Scientist: The target is an AP2 domain-containing protein from Stenotrophomonas: MRRKLGEWEVWSSVENDGGPTYRTAIWVKHEGRGIIRAHYLQGFRHNQAEEATRFIEQQLNDVTGVSVDGTLRIR

The starting nanobody, numbered sequentially like the target, is: EVQLVESGGGLVRAGGSLRLSCAASLRGYDPRSILMGWFRQDPGKEREFVAAIKWYSGKTSYPDSVKGRFTISKDNARNAVYLQMNNLKPEDTAVYYCAVLIFETEDDPARTYWGQGTQVTVSS

This is the structural model for those sequences.
């Protein structure tokens, strides 16, 4: 799922890094300012990709804004 | 500086209940940039997500393994987070950690702060 918040694009990722669990991140991009950053939710490990996807999409839906430096605001 | 202090761990029989508490020092941070949670870890295994709560809205998230048995809650006045654990099973035995993830940073996307951990042991 990909969202647009003003001049920012925001989306989520589910990643497996070779271990038995999945990590999640929220990405922000401001093309005009050349900013792209990942907000990994450190420690939020999930045993199944589907569970990780449900979790991170819930968090993405709750993003209300992105500050000029790429910091997330959540509901 | 973020400081987290857990309490409430102990030994409990299967089917029992236990309530963990976490006192947090979060002054100066925007509540809309704060996600708090509980995690657990067995020796030799990765830390496992157990519960999360958004500091601003109070919205909660749980993995399937604890949904319906565990409840995370917060107390804004005390800057505290709680984990109510019901119908405990031997597989819930672990060190439980309070954690806070703060999205507000100048150089890095997010930073997670961890407490010292509290042992929960569930006997059969």
């Amino acid at each position: 799922m990909r969202r647009k918040l003003g001049e920012w694009e925001v989306w989520s990722s589910v990643e497996n890094d070779g271990g038995p669990t999945y990590r999640t991140a929220i990405w922000v991009k401001h093309e005009g300012r050349g900013i792209i950053r990942a907000h990994y939710l450190q420690g939020f490990r999930h045993n199944q990709a589907e569970e990780a996807t449900r979790f991170i999409e819930q968090q993405l839906n709750d993003v209300t804004g992105v500050s000029v430096d790429g910091t997330l605001r959540i509901r | 500086e973020v400081q987290l202090v857990e309490s409430g761990g102990g030994l409990v029989r299967a089917g029992g209940s236990l309530r963990l508490s976490c006192a947090a020092s979060l002054r100066g941070y925007d509540p809309r940039s704060i996600l708090m949670g509980w995690f657990r870890q067995d020796p030799g295994k990765e830390r496992e997500f157990v519960a999360a709560i958004k500091w601003y809205s109070g919205k909660t998230s749980y993995p399937d393994s604890v949904k319906g048995r565990f409840t995370i809650s917060k107390d804004n006045a005390r800057n505290a987070v709680y984990l109510q654990m019901n119908n405990l099973k031997p597989e819930d035995t672990a060190v439980y950690y309070c954690a806070v993830l703060i999205f507000e940073t100048e150089d890095d996307p997010a930073r997670t702060y961890w407490g010292q951990g509290t042992q929960v042991t569930v006997s059969s």

Colleague: All structures and outcomes here are computed predictions, and none has been checked by experiment.

Scientist: What would you expect the binder mutations Ser33 to Lys and Asp107 to Pro to do to binding?

Colleague: Probably strengthen it, so this candidate becomes the reference, the design that further mutations build on and are compared with. In CDR1, Ser33 hydrogen-bonds to the backbone of target Leu72, whereas Lys only grazes that area. Position 107 in CDR3 has no steady contact either way, so the contacts don't explain the gain.

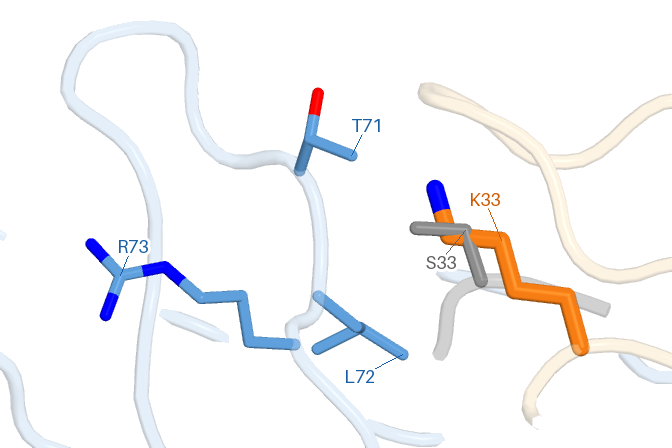
Ser33 to Lys, with the old side chain gray, the new one orange, and target Thr71, Leu72 and Arg73 blue. The close-ups each come from a single predicted structure, whose polar contacts are dashed; the text counts only contacts that most of the models share.

Scientist: Where does a candidate with Ser57 to Asp and Glu104 to Leu stand?

Colleague: Behind the reference in predicted binding. Ser57 in CDR2 has no stable partner, and Asp puts a negative charge near target Asp62, which may repel it. Binder Lys54 also loses its hydrogen bond to target Gln59. Position 104 just brushes target Thr71 in both versions.

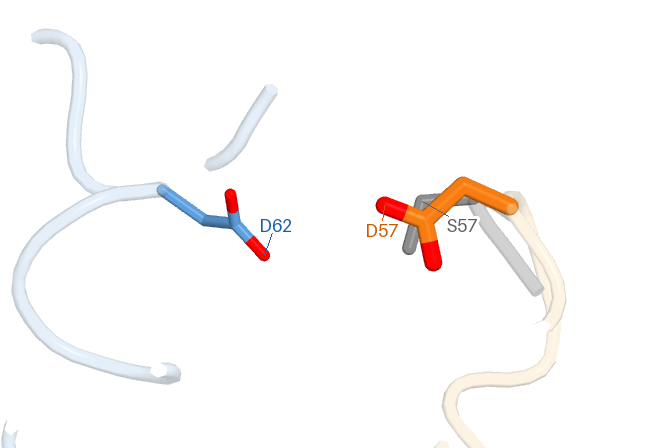
Ser57 to Asp, with target Asp62.

Scientist: Do Lys59 to Arg and Glu104 to Phe leave the target bound more firmly?

Colleague: No, less firmly, as modelled. Arg, like Lys, rests against target Gln58 and forms a salt bridge with Asp62. Phe104 trades a glancing contact for packing against target His39, Leu72 and Ile74, so the contacts offer no clear reason for the decline.

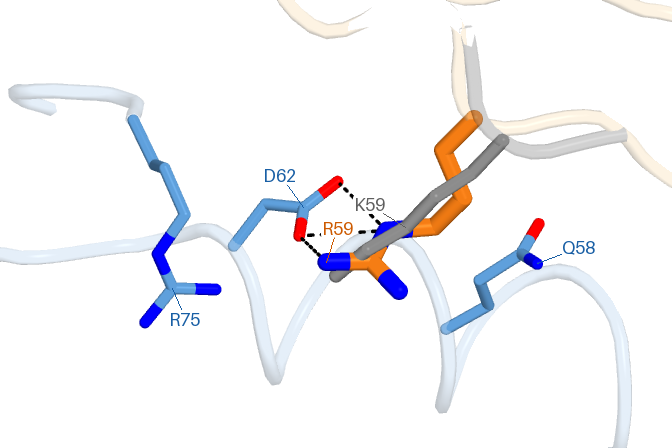
Lys59 to Arg, with target Gln58, Asp62 and Arg75.

Scientist: Up, down or flat: binding after Ser57 to Asn and Val100 to Pro?

Colleague: Far down, by prediction, with no reliable bound arrangement. In the reference, Ser57 holds nothing steadily and Val100 only skims target Phe44. Proline removes a backbone NH and may distort the base of CDR3, though its effect isn't isolated.

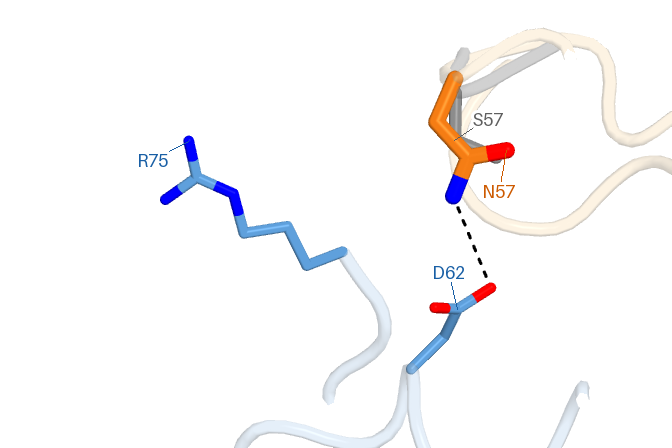
Ser57 to Asn, with target Asp62 and Arg75.

Scientist: Is Leu35 to Pro with Val100 to Ile better, worse or the same?

Colleague: Much worse for predicted binding. Leu35 in CDR1 normally sits against target Phe44 and Phe55, and this candidate can't be placed with confidence. Proline may remove that hydrophobic packing and disturb the backbone, although Ile100 could contribute.

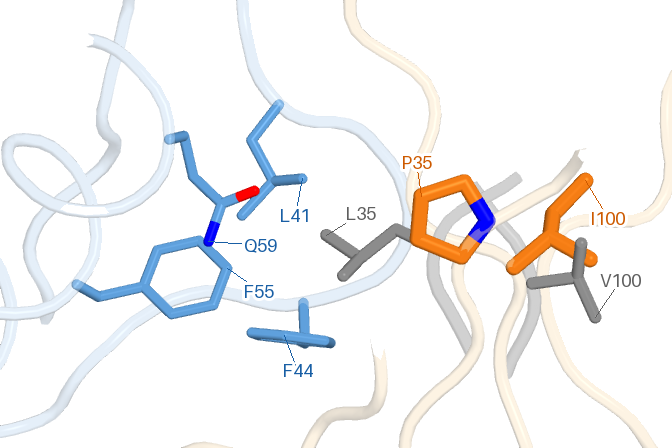
Leu35 to Pro and Val100 to Ile, with target Leu41, Phe44, Phe55 and Gln59.

Scientist: Do Leu35 to Phe and Lys54 to Arg make this a weaker binder?

Colleague: Yes, it is predicted to be far weaker, and no dependable complex emerges. Arg retains the charge that Lys54 uses to pair with target Asp62. That makes me suspect Phe35, whose rigid ring may not fit where leucine meets the target's phenylalanines.

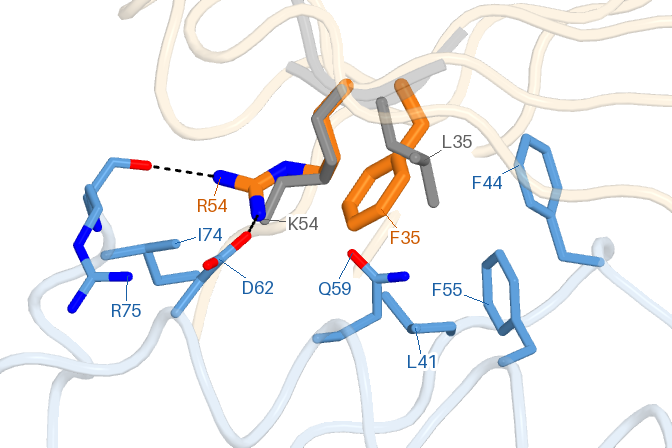
Leu35 to Phe and Lys54 to Arg, with target Phe44, Phe55, Gln59 and Asp62.

Scientist: What should Leu35 to Tyr and Pro109 to Ser do to binding?

Colleague: Probably weaken it greatly. The binder's placement becomes uncertain. Pro109 has no lasting target contact to lose, so crowding of target Phe44 and Phe55 by another ring at binder position 35 is a plausible cause.

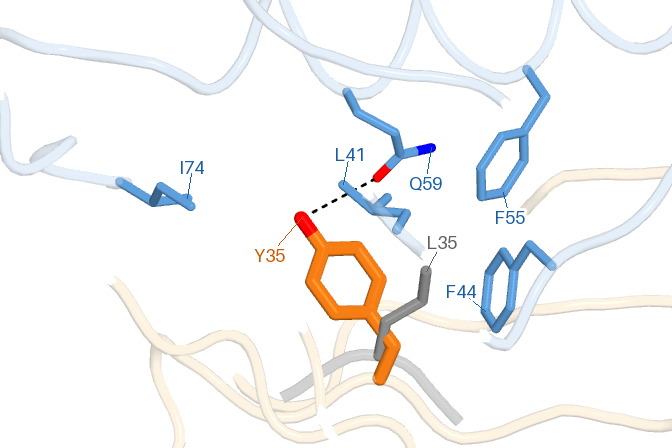
Leu35 to Tyr, with target Leu41, Phe44, Phe55 and Gln59.

Scientist: Where do Pro107 to Tyr and Pro109 to Tyr put the binder?

Colleague: About level with the reference in predicted binding, so neither is kept. Neither proline engages the target steadily, nor does Tyr107. Tyr109 leans on target Gln42, but that added contact brings no evident benefit.

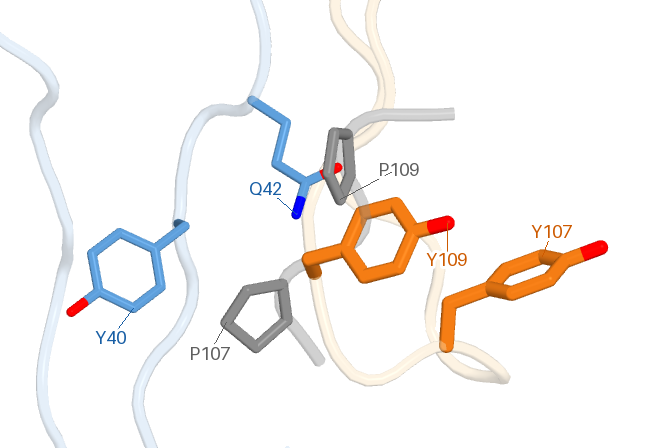
Pro107 to Tyr and Pro109 to Tyr, with target Tyr40 and Gln42 and the old binder overlaid on the new pose.

Scientist: Is the target held more firmly with Arg32 to Met and Phe103 to Met?

Colleague: No, less firmly, the predictions say. Arg32 lies against target Ile74 and Arg75, while Met32 keeps only Arg75. Met103 still meets target Leu41 and Ile74, but a flexible chain may cover them less well than a ring. Either mutation could be responsible.

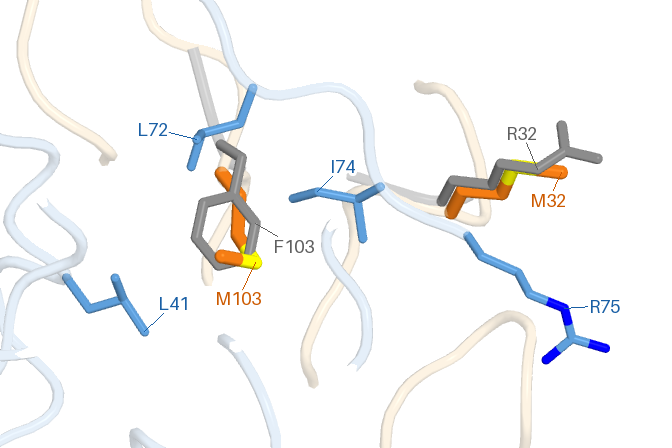
Arg32 to Met and Phe103 to Met, with target Leu41, Leu72, Ile74 and Arg75.

Scientist: Leu35 to Trp with Pro109 to Gln: is binding up, down or flat?

Colleague: Predicted to be sharply down, without a trustworthy binding geometry. Pro109 again has no steady contact at stake, whereas tryptophan is probably too bulky for leucine's place against target Phe44 and Phe55.

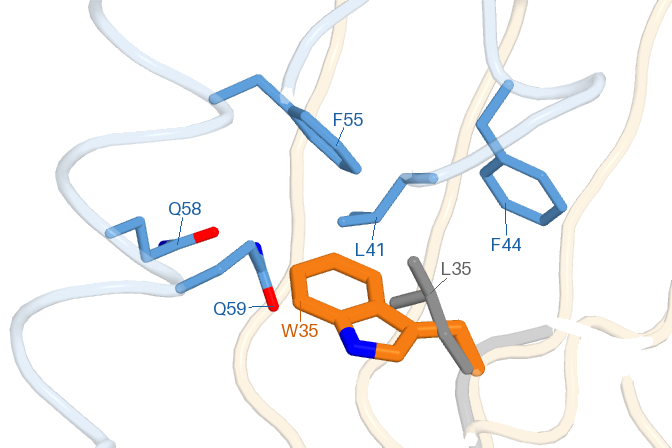
Leu35 to Trp, overlaid on the reference pose, with target Phe44, Phe55, Gln58 and Gln59.

Scientist: Is the binder better, worse or the same with Leu35 to Arg and Phe103 to Asp?

Colleague: Far worse, as computed, and it finds no convincing position. Leu35 covers target Phe44 and Phe55, and Phe103 covers target Leu41 and Ile74. Burying charges against these oily surfaces would probably cost hydration with little in return.

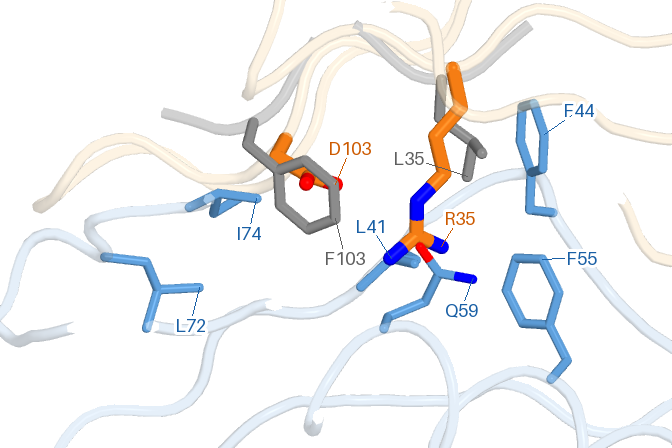
Leu35 to Arg and Phe103 to Asp, overlaid on the reference pose, with target Leu41, Phe44, Phe55 and Ile74.

Scientist: Do Leu35 to Ile and Thr105 to Ser weaken binding?

Colleague: No, predicted binding is stronger, and this becomes the reference. Ile35 keeps target Phe44 and meets Gln59 in place of Phe55. Ser105 loses threonine's backbone hydrogen bond to target Arg37 and most of its contact with Thr71. Isoleucine may suit the site by offering leucine's size and oiliness in another shape, but the credit can't be divided.

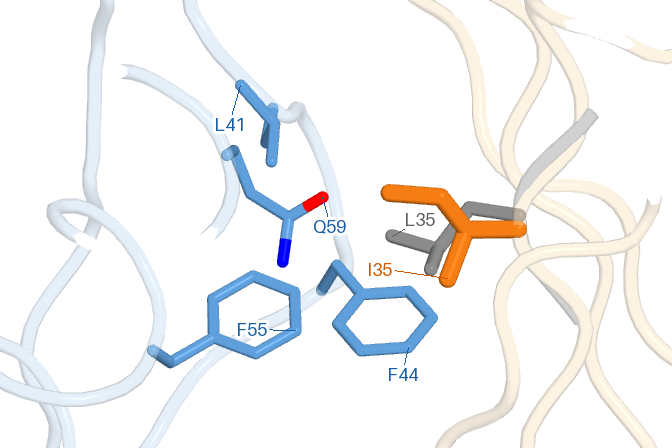
Leu35 to Ile, with target Leu41, Phe44, Phe55 and Gln59.

Scientist: What do you expect from Lys54 to Arg with Glu104 to Pro?

Colleague: Probably stronger binding, and both enter the reference. Binder Arg54 keeps the salt bridge to target Asp62 but loses the hydrogen bond to Gln59. Glu104 has no steady contact, and Pro only grazes target Arg37 and Thr71, though it may stiffen CDR3 usefully. Elsewhere, binder Lys33 gains a hydrogen bond to the backbone of target Leu72, and binder Asp108 a backbone hydrogen bond to target Arg37. This also suggests Phe35 is the problem in the earlier pairing with Arg54.

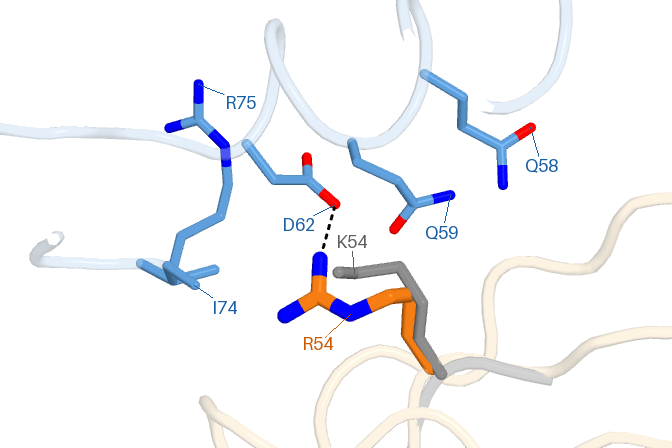
Lys54 to Arg, with target Gln59, Asp62, Ile74 and Arg75.

Scientist: Where does Leu101 to Glu with Glu106 to Leu stand?

Colleague: Roughly level in modelled binding, so the reference stays. Glu101 preserves leucine's packing against target Leu41 and Phe44 and adds hydrogen bonds to the backbone of Gln42, Gly43 and Phe44. Leu106 settles against target Arg37, His39 and Gly70, where glutamate makes little contact. The cost of burying Glu101, and lost contacts such as binder Phe103 with target Leu72, may offset these gains.

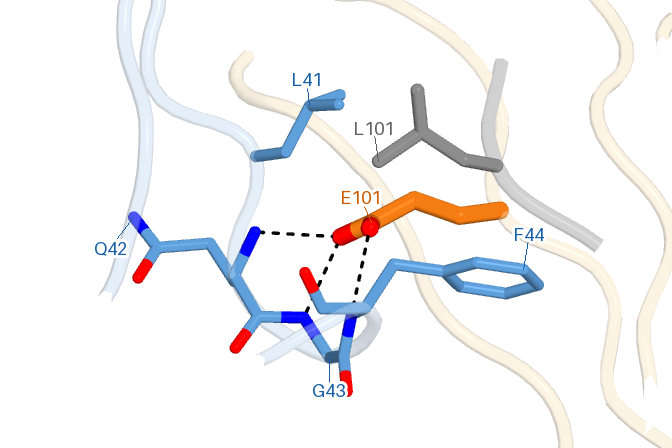
Leu101 to Glu, with target Leu41, Gln42, Gly43 and Phe44.

Scientist: Do Val100 to Pro and Thr112 to Ile give a firmer hold?

Colleague: No, a much looser one is predicted, with no well-defined complex. Thr112 hydrogen-bonds to the backbone of target Gln42, and Ile lacks the necessary hydroxyl. Val100 hardly reaches the target, but proline there may again distort CDR3, so either could be to blame.

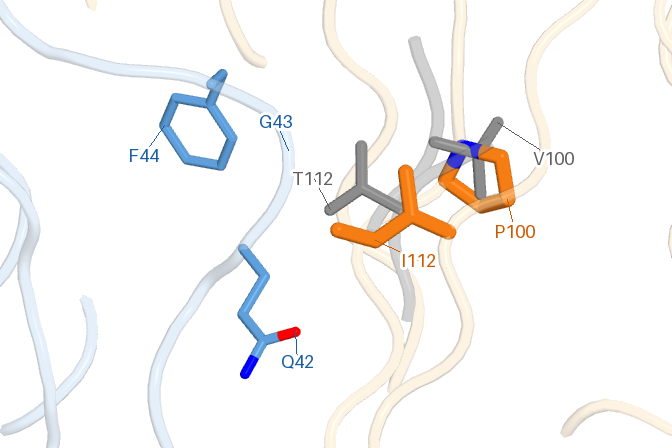
Val100 to Pro and Thr112 to Ile, with target Gln42, Gly43 and Phe44.

Scientist: Up, down or flat after Ala99 to Leu and Ser105 to Thr?

Colleague: Expected binding is far down. Ala99 sits against target Phe44, and Leu reaches Gly43 too, while binder Thr112 loses its contact with Phe44. Position 105 stays at the fringe, so crowding by Leu99 seems the likelier cause.

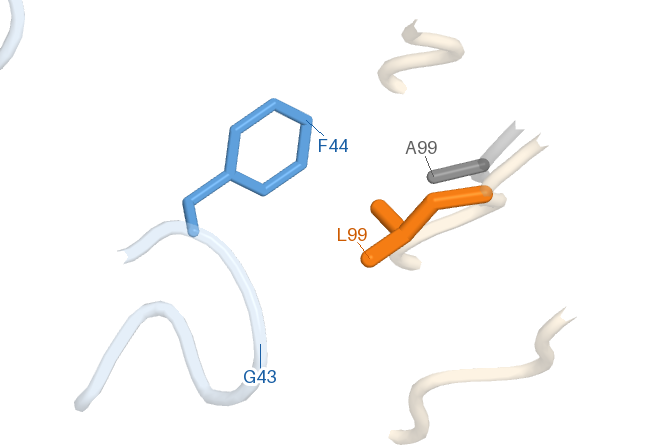
Ala99 to Leu, with target Gly43 and Phe44.

Scientist: Is Ser105 to Asn with Asp108 to Ser better, worse or the same?

Colleague: Better for predicted binding, and both are carried forward. Asn105, like Ser, only brushes target Thr71. The backbone hydrogen bond at binder position 108 moves from target Arg37 to His39, and binder Phe49 and Ala52 gain packing against target Phe44. Other contacts are lost, but the binder may sit better overall.

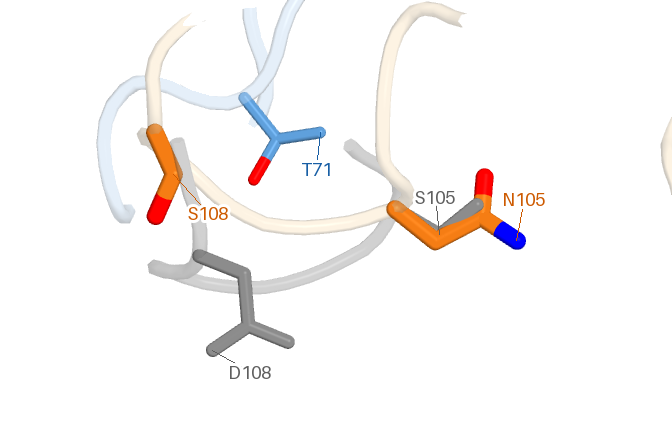
Ser105 to Asn and Asp108 to Ser, with target Thr71.

Scientist: Is the binder weaker with its Arg54 to Lys and Thr112 to Val?

Colleague: Yes, far weaker by prediction, and it docks differently. In the reference, binder Arg54 bonds with target Gln59, Asp62 and the Arg75 backbone, while Thr112 hydrogen-bonds to the backbone of target Gln42 and Phe44. Now Lys54 lies near the like charge of target Lys29, and Val112 against target Glu15 and Trp27. Since earlier references tolerate Lys54, I suspect the missing hydroxyl.

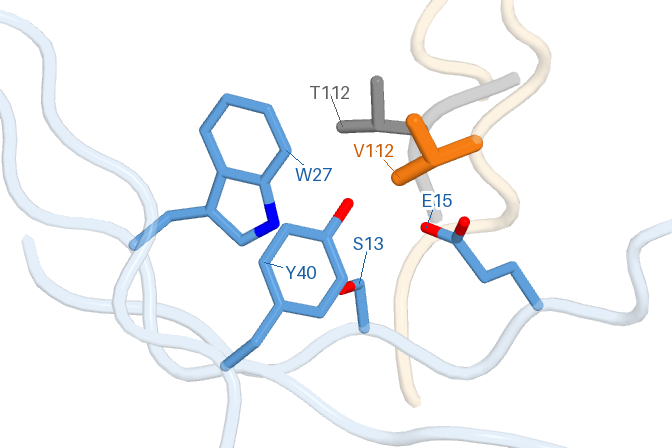
Thr112 to Val, with target Ser13, Glu15, Trp27 and Tyr40 and the old binder overlaid on the new pose.

Scientist: Which design is best overall?

Colleague: The one carrying Ser33 to Lys, Leu35 to Ile, Lys54 to Arg, Glu104 to Pro, Thr105 to Asn, Asp107 to Pro and Asp108 to Ser. It has a confidently modelled interface and is predicted to bind far better than the start: EVQLVESGGGLVRAGGSLRLSCAASLRGYDPRKIIMGWFRQDPGKEREFVAAIRWYSGKTSYPDSVKGRFTISKDNARNAVYLQMNNLKPEDTAVYYCAVLIFPNEPSPARTYWGQGTQVTVSS

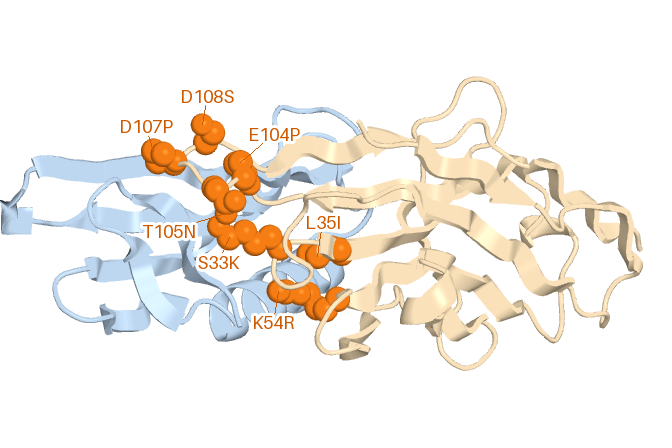
The whole final complex, with the target pale blue, the binder pale orange and side chains that differ from the start as orange spheres.

Scientist: What does this target want from a binder?

Colleague: The predictions favor closely fitted hydrophobic cover for target Leu41, Phe44, Leu72 and Ile74. On the binder, that means a medium aliphatic side chain at 35, an aromatic ring at 103 and a small residue at 99, supported by Leu101 and the framework's Phe39 and Phe49. Position 101 also tolerates Glu, perhaps because it finds backbone partners.

Around that core, they favor positive charges at binder positions 54 and 59 facing target Asp62, binder Arg32 along target Ile74 and Arg75, and a hydroxyl at binder position 112 for the target backbone around Gln42. CDR3 accommodates Pro104 and Pro107, with Ser108 and Ala110 making backbone hydrogen bonds to the target.

Because the mutations come in pairs, these preferences are inferences. The predictions argue against aromatic residues, proline or arginine at binder position 35, proline at 100, bulk at 99, an acid at 57 or 103, and a purely hydrophobic replacement for Thr112.